# A helical minibinder against a FeoA domain protein

The target is a FeoA domain protein from Planctomycetia, and the sequence used may represent just one domain of it.

Target sequence: MKAQTLAVQGEETGEMVPLSLLRVGETGCVGEVLGHVDLVHRLREMGFYDGAKVKMIRKGSPCIIGLAGQRLGFRCDDLARVLVRIPAMAS

Starting binder, 64 residues: PLSPAQKKRLRRRIRARYGEVAAEYSRLIRETFKANGSYASIRPLIRELLRAHRSMRRVLKELQ

Co-folded model of the target and the binder:
């Protein structure tokens, strides 16, 4: 899906939200990873690179995220620092 | 690195997103209790709401 990037508001800086606050079933693209350099490096190596597609599959402890075609578990606190762009939402 | 203006915009956006999430959990909690009549049925939802609040506060701290 690339035609929607022309109308998707989530591509602009400041339109990002924490991955931990996605609704179940929402998909987004990683735009920024915040935090200490060690945490940022670790998350990027796990696959949270700029533009990576992610999906919130299940909330809880752990949160289950769709990443790179896999379902992976993460601590909610770590996901809070992964900012993602999401497609424009109905108001 | 994010500029001060970008951080301010992000903080505002994140608070707004949390407000939407919290409203959804509040509605779901009321609906679930009405359907089941059990406080046990809503306890996981309350946990998720509290987790979302903590998540918001942590990210806001990072954007100071």
């Amino acid at each position: 899906m690339k035609a929607q990037t022309l109308a998707v508001q989530g591509e602009e800086t400041g339109e990002m939200v924490p991955l931990s606050l996605l609704r179940v079933g929402e998909t987004g693209c990683v735009g920024e990873v915040l935090g200490h350099v060690d945490l940022v490096h670790r998350l990027r190596e796990m696959g949270f690179y700029d533009g990576a597609k992610v999906k919130m599959i299940r909330k809880g402890s752990p949160c289950i995220i769709g990443l790179a075609g896999q379902r992976l578990g993460f601590r909610c606190d770590d996901l809070a620092r992964v900012l993602v762009r999401i497609p424009a939402m109905a108001s | 690195p994010l500029s001060p203006a970008q951080k301010k915009r992000l903080r505002r956006r994140i608070r707004a997103r949390y407000g939407e999430v919290a409203a959804e959990y509040s509605r779901l909690i009321r609906e679930t209790f009405k359907a089941n009549g059990s406080y046990a049925s809503i306890r996981p939802l309350i946990r998720e709401l509290l987790r979302a609040h903590r998540s918001m506060r942590r990210v806001l701290k990072e954007l100071q």

The site combines nonpolar target residues, including Met16, Pro18, Leu21 and Leu83, with acidic Glu15, Glu26 and Asp77 and basic Arg23 and Arg81. The binder lays two helices across this surface.

All structures and outcomes here are predicted by a model, not observed in experiments. Each trial is compared with the template, meaning the best design so far, and every replacement is in the binder.

## 1. E20Q and S55A

Together, E20Q and S55A are expected to hurt. Binder Glu20 forms a salt bridge with target Arg23, which neutral glutamine only grazes. Binder Ser55 hydrogen-bonds to target Ser20, and alanine has no hydroxyl with which to do so. Two polar links disappear at once, so their costs cannot be separated. The starting design remains the template.

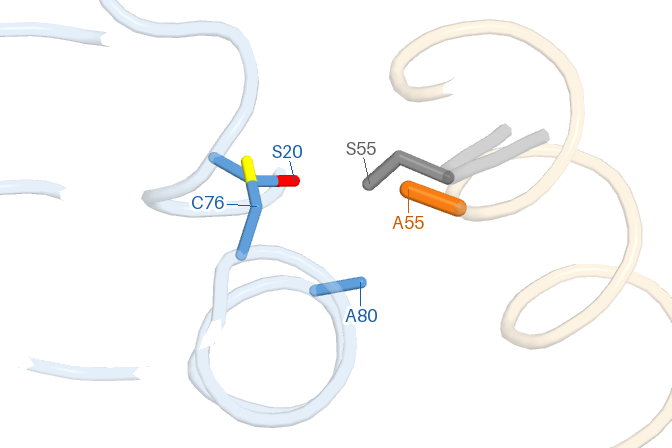
S55A is shown near target Ser20, Cys76 and Ala80, with the old side chain gray, the new one orange and target residues blue. The close-ups each come from a single predicted structure, whose polar contacts are dashed; the description keeps to bonds found in a majority of the models.

## 2. Y18L and E20Q

Pairing Y18L with E20Q is expected to hurt. The binder adopts a different pose, in which Gln20 has no lasting contact to replace the bridge to target Arg23. Binder Tyr18 brushes target Leu21, whereas the smaller leucine brushes target Gly35 and His36. These new neighbors may simply reflect the movement of the binder.

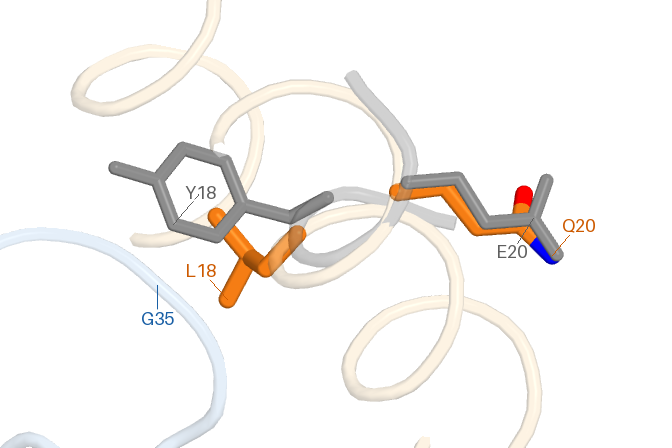
Y18L and E20Q appear with target Gly35, the old binder overlaid on the new pose.

## 3. L10I and A52I

The replacements L10I and A52I are expected to hurt badly. Binder Ile10 keeps leucine's packing against target Met16 and Leu83 but loses target Gly14. Position 52 only skims target Leu21 with either side chain. Elsewhere, binder Gln6, Arg51 and Arg58 lose their packing against target Thr13, Gly60 and Asp77, respectively. Added bulk at 52 may disturb how the helices sit, though the local contacts do not show this.

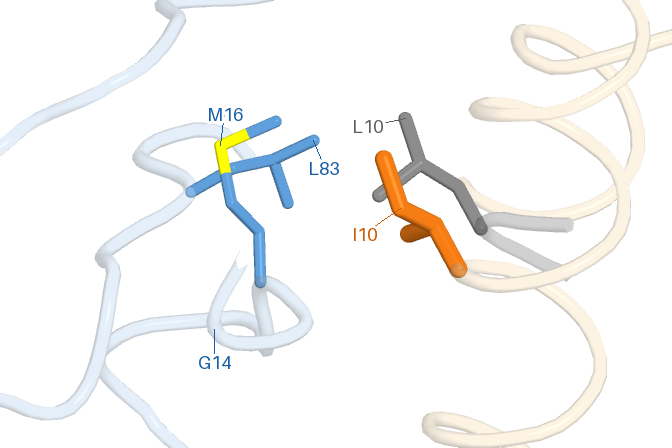
L10I is shown beside target Gly14, Met16 and Leu83.

## 4. V21T and E24D

Combined, V21T and E24D are expected to hurt considerably. Binder Thr21 rests against target Leu21, which valine hardly reaches, but brings a hydroxyl toward that nonpolar side chain. Binder Asp24, one methylene shorter than glutamate, retains the salt bridge to target Arg23 without the accompanying packing. Contacts with target Thr13 and Gly60 also lapse. Greater polarity and shorter reach may both contribute.

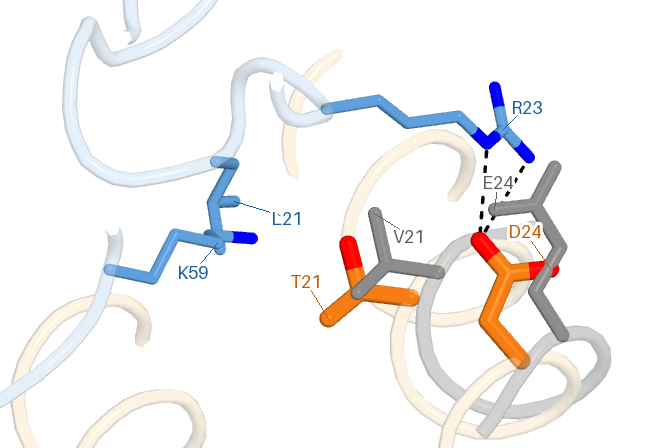
V21T and E24D are drawn with target Leu21, Arg23 and Lys59.

## 5. E20Q and R58E

Making E20Q alongside R58E is expected to hurt severely. The variant cannot be placed reliably on the target, so only the old contacts offer clues. Binder Glu20 pairs with target Arg23, and binder Arg58 with target Asp77. Reversing the charge at 58 might relieve repulsion from nearby target Arg81, but it would also set a carboxylate against that aspartate.

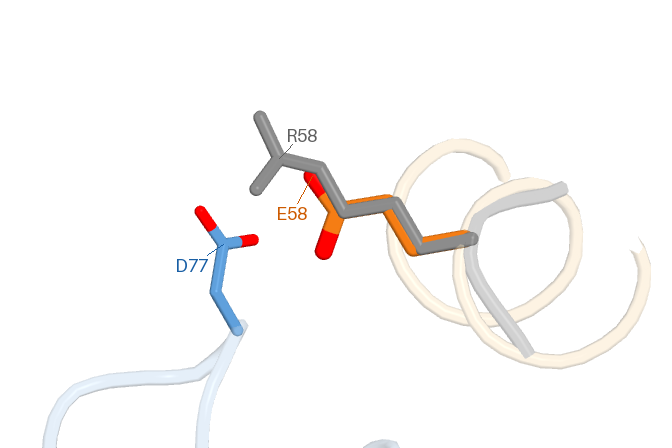
R58E appears near target Asp77, with the variant laid onto the earlier design's pose.

## 6. I14T and V21L

Together, I14T and V21L are expected to help, and both enter the template. Binder Thr14 lies against target Pro18, just as isoleucine does. At binder position 21, the longer leucine turns a marginal touch into packing against target Leu21 and Arg23. Binder Arg58 also gains contact with target Ala80. Better nonpolar reach is a plausible explanation, although this trial does not isolate it.

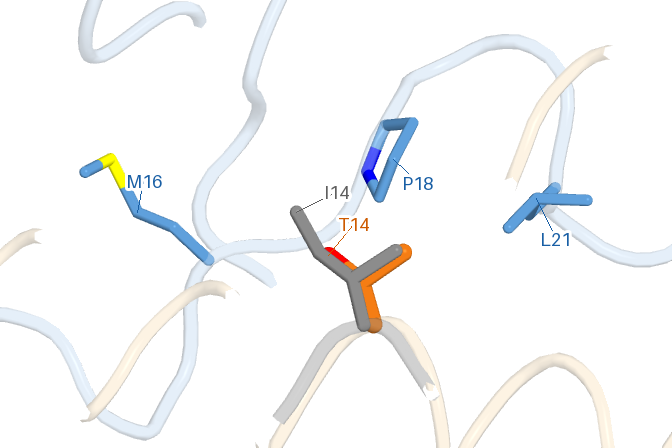
I14T is shown among target Met16, Pro18 and Leu21.

## 7. T14S and R51K

The pair T14S and R51K is expected to hurt greatly. No dependable arrangement of the complex emerges. In the template, binder Thr14 meets target Pro18, while binder Arg51 lies against target Gly60 and Cys76. Serine removes a methyl group that may matter for covering the proline, and lysine keeps the charge in a different shape. Without new contacts to compare, the cause stays uncertain.

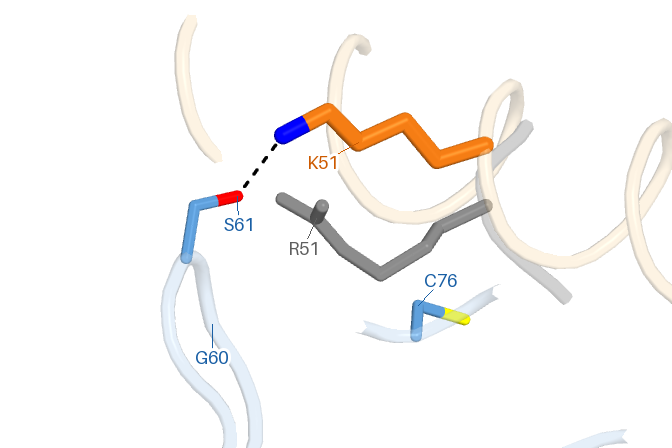
R51K is drawn with target Gly60, Ser61 and Cys76.

## 8. A5H and T14I

Introducing A5H and T14I is expected to make no real difference, so the template stands. Neither alanine nor histidine at binder position 5 holds a target contact, and either residue at 14 covers target Pro18. The binder gains packing at target Gly14 and loses it at target Ala80. Since restoring isoleucine appears harmless, V21L is the likelier source of the gain in trial 6.

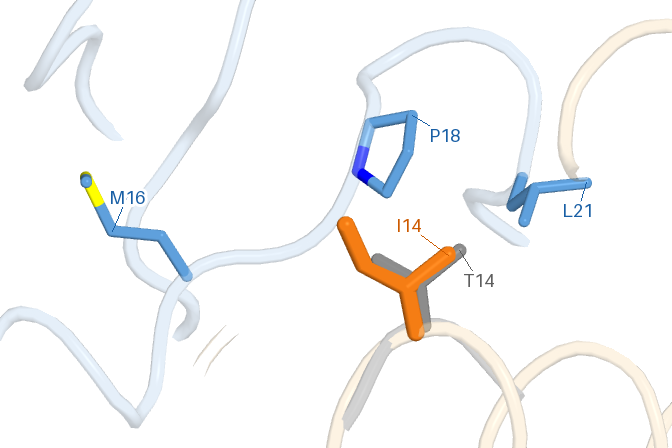
T14I appears beside target Met16, Pro18 and Leu21.

## 9. L21I and R27K

L21I with R27K is expected to hurt. Binder position 27 has no persistent target partner before or after. At 21, isoleucine gives up leucine's packing against target Leu21 and Arg23, merely brushing target Leu21 and Lys59. Packing at target Gly60 and Ala80 goes too. Isoleucine branches closer to the backbone, which suggests that shape matters here as well as hydrophobicity.

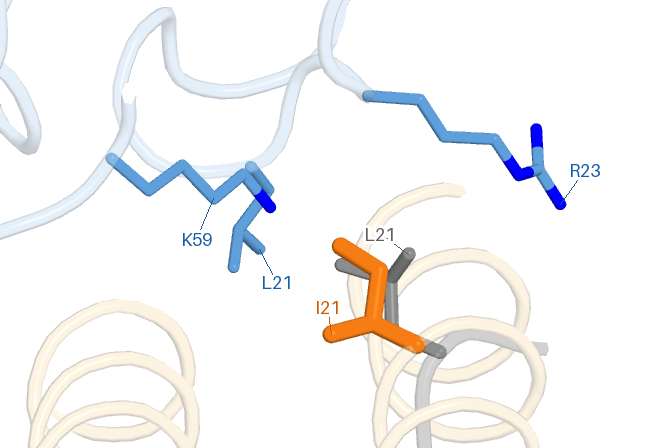
L21I is shown with target Leu21, Arg23 and Lys59.

## 10. L10I and R51E

The replacements L10I and R51E are expected to help, and both are carried forward. Binder Ile10 preserves contact with target Met16 and Leu83. Binder Glu51 only grazes target Cys76, giving up arginine's packing there and at target Gly60, while binder Arg13 gains a salt bridge to target Glu15.

The contacts at the replaced positions do not explain the gain, though reducing the binder's large positive charge may play a part. The setback in trial 3 now seems more likely to stem from A52I or from the different template.

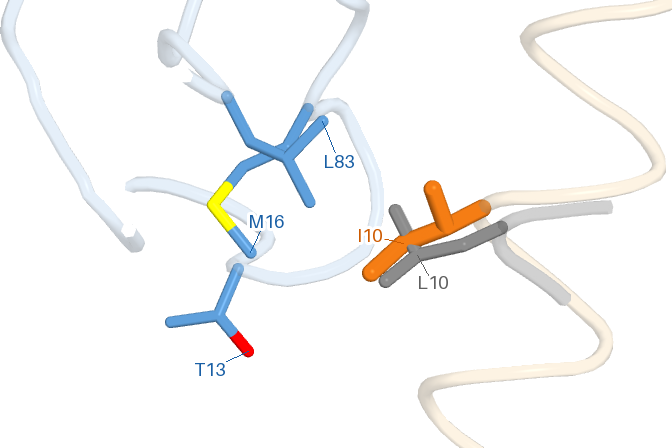
L10I is drawn near target Thr13, Met16 and Leu83.

## 11. R17W and E51Y

Combining R17W with E51Y is expected to hurt badly. Binder Trp17 keeps arginine's hydrogen bond to the backbone of target Leu21 and lies against target Val17, Leu21 and Ile86. Binder Tyr51 spreads over target Gly60, Ser61 and Cys76, and new polar links form nearby. However, the salt bridge from position 17 to target Glu26 is gone, as are those to target Glu15 and Arg23. The added aromatic surface apparently cannot make up for these charge pairs.

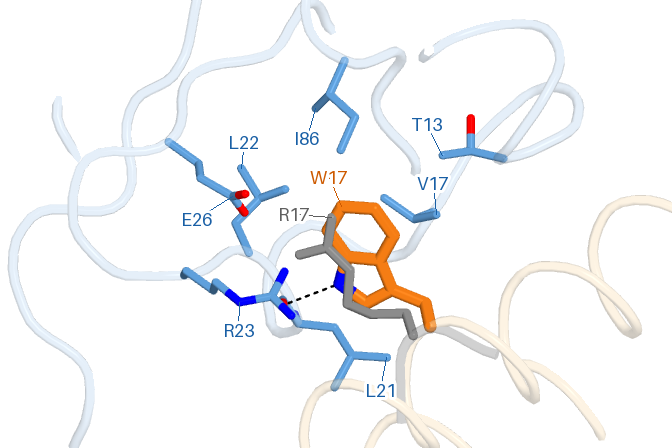
R17W is shown amid target residues including Val17, Leu21, Arg23, Glu26 and Ile86.

## 12. E24D and S55A

Jointly, E24D and S55A are expected to hurt. Binder Asp24 still pairs with target Arg23, but binder Ala55 loses serine's hydrogen bond to target Ser20 and its close fit against target Leu21. Binder Leu21 and Arg58 also lose packing against target Arg23 and Ala80, respectively. As in trial 1, the serine hydroxyl looks useful, though neither trial removes it alone.

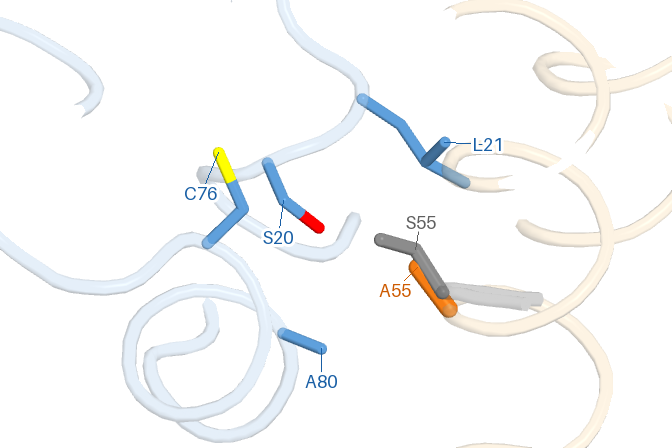
S55A appears with target Ser20, Leu21, Cys76 and Ala80.

## 13. I10L and L21I

The exchange of isomers in I10L and L21I is expected to hurt substantially. Binder Leu10 holds target Met16 but loses target Leu83, and the bridge from binder Arg13 to target Glu15 breaks. Binder Ile21 again fails to reproduce leucine's packing against target Leu21 and Arg23. The penalty exceeds that of trial 9, hinting that this template also prefers isoleucine at 10.

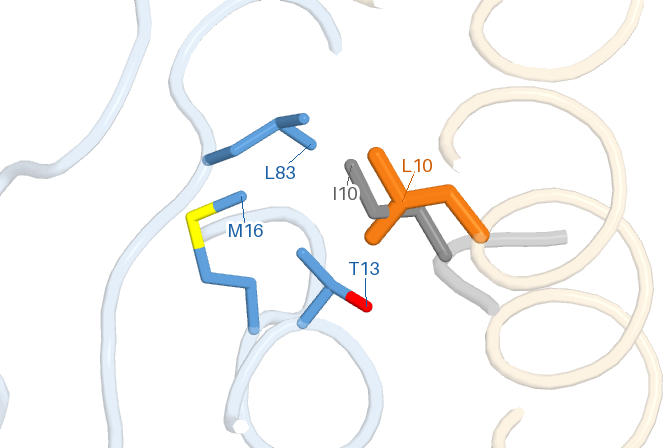
I10L is shown beside target Thr13, Met16 and Leu83.

## 14. L21T and E24D

L21T and E24D together are expected to hurt severely. The binder settles into another pose, where neither new residue keeps a target contact. This removes both the packing of binder Leu21 against target Leu21 and Arg23 and the salt bridge from binder Glu24 to that arginine. Read with trial 4, the result suggests that this pair of short, polar side chains suits the patch poorly.

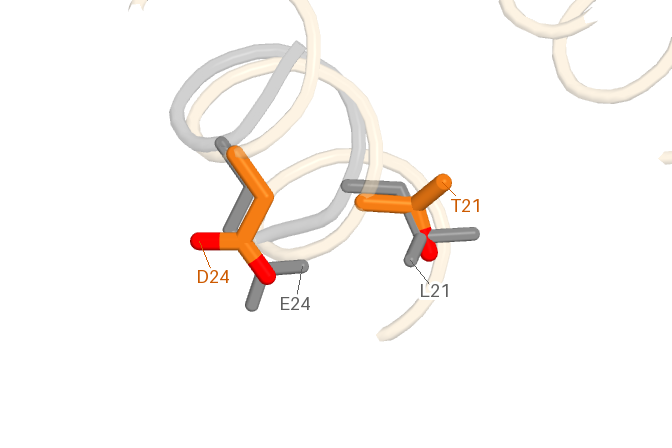
L21T and E24D are shown with the old binder overlaid on the new pose and no target residue near enough to draw.

## 15. E20Q and R47D

The combination of E20Q and R47D is expected neither to help nor to hurt, and the template is kept. Binder Gln20 trades glutamate's salt bridge for a hydrogen bond to the same target Arg23. Position 47 has no lasting target contact with either charge. A neutral polar partner thus seems adequate at 20 in this setting, which cautions against blaming E20Q alone for earlier losses.

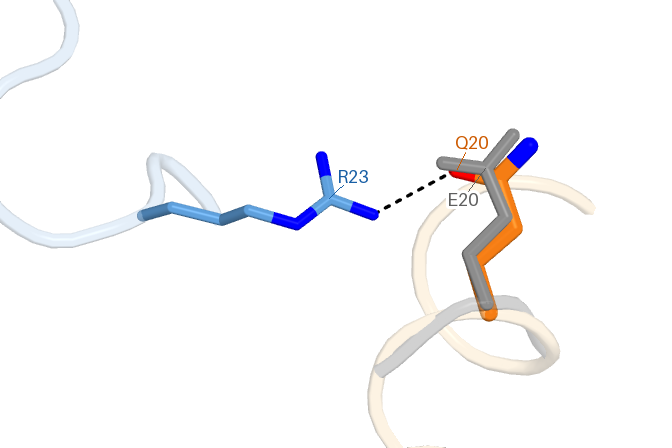
E20Q is drawn next to target Arg23.

## 16. R13V and E20Y

Making both R13V and E20Y is expected to hurt. Binder Val13 touches target Glu15 but lacks arginine's salt bridge to it and its packing against target Val17. Binder Tyr20 offers no replacement for the bridge to target Arg23. Binder Arg9 takes over the pairing with target Glu15, apparently without compensating in full.

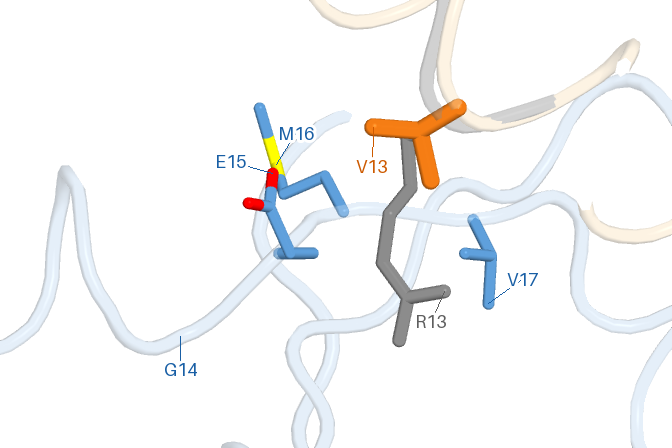
R13V appears alongside target Gly14, Glu15, Met16 and Val17.

## 17. Q6S and R58G

Q6S with R58G is expected to hurt greatly. Binder Gln6 only skims target Thr13, whereas binder Arg58 bridges to target Asp77 and rests against target Ala80 and Arg81. Neither new residue holds a contact, the pose shifts, and binder Leu21 leaves target Arg23. R58G is the likelier cause, since glycine removes a well-connected side chain and tends to destabilize helices.

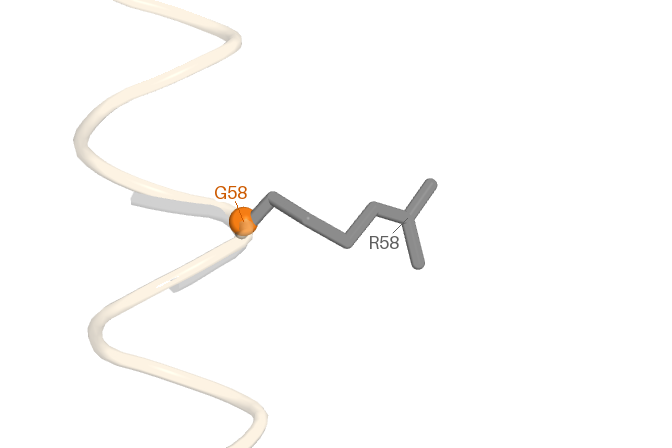
R58G is shown with the old binder laid onto the new pose and no target residue within drawing range.

## 18. R13Y and A52W

The replacements R13Y and A52W are expected to hurt. Binder Tyr13 lies against target Glu15 and Ile86 but cannot form arginine's salt bridge. Binder Trp52 reaches target Ser20, Cys63 and Cys76, where alanine only brushes target Leu21. Although other contacts appear, binder Leu21 and Glu24 lose their hold on target Arg23, and binder Glu48 leaves target Lys59. As in trial 11, aromatic bulk seems to displace more useful interactions.

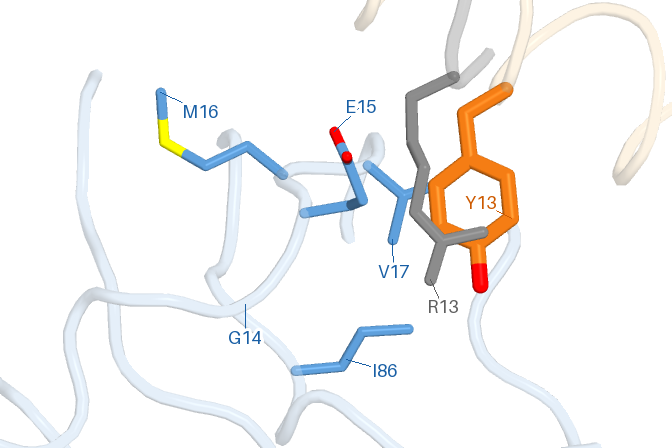
R13Y is drawn with target Gly14, Glu15, Met16, Val17 and Ile86.

## The final design

The best design is the template from trial 10: PLSPAQKKRIRRRTRARYGELAAEYSRLIRETFKANGSYASIRPLIRELLEAHRSMRRVLKELQ

It carries L10I, I14T, V21L and R51E, which together are expected to help greatly relative to the start. Its interface is predicted with confidence.

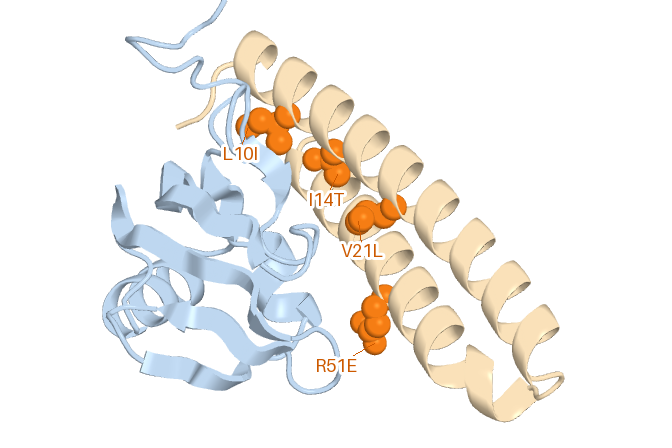
The whole final complex has the target in pale blue, the binder in pale orange and the side chains that differ from the start as orange spheres.

## What this target wants from a binder

The predictions favor closely fitted nonpolar contacts along the binder's first helix. Leucine at 21, against target Leu21 and Arg23, has the most consistent support. Isoleucine at 10 covers target Met16 and Leu83, and either threonine or isoleucine at 14 covers target Pro18.

Around these, they favor complementary polar groups: binder Arg13 and Arg17 for target Glu15 and Glu26, and binder Glu24, with glutamate or possibly glutamine at 20, for target Arg23. On the second helix, binder Ser55 supplies a hydroxyl for target Ser20, and binder Arg58 a positive charge for target Asp77. Binder Val59, Glu62 and Leu63 meet target Pro18, Arg81 and Leu34, respectively, but remain untested. Position 51 accepts glutamate despite making little contact.

Because the replacements come in pairs, each single preference is an inference. With that caution, the predictions disfavor side chains branched near the backbone at 21, shortening at 24, bulk at 52, alanine at 55, loss of arginine at 58, and aromatic rings in place of salt bridges.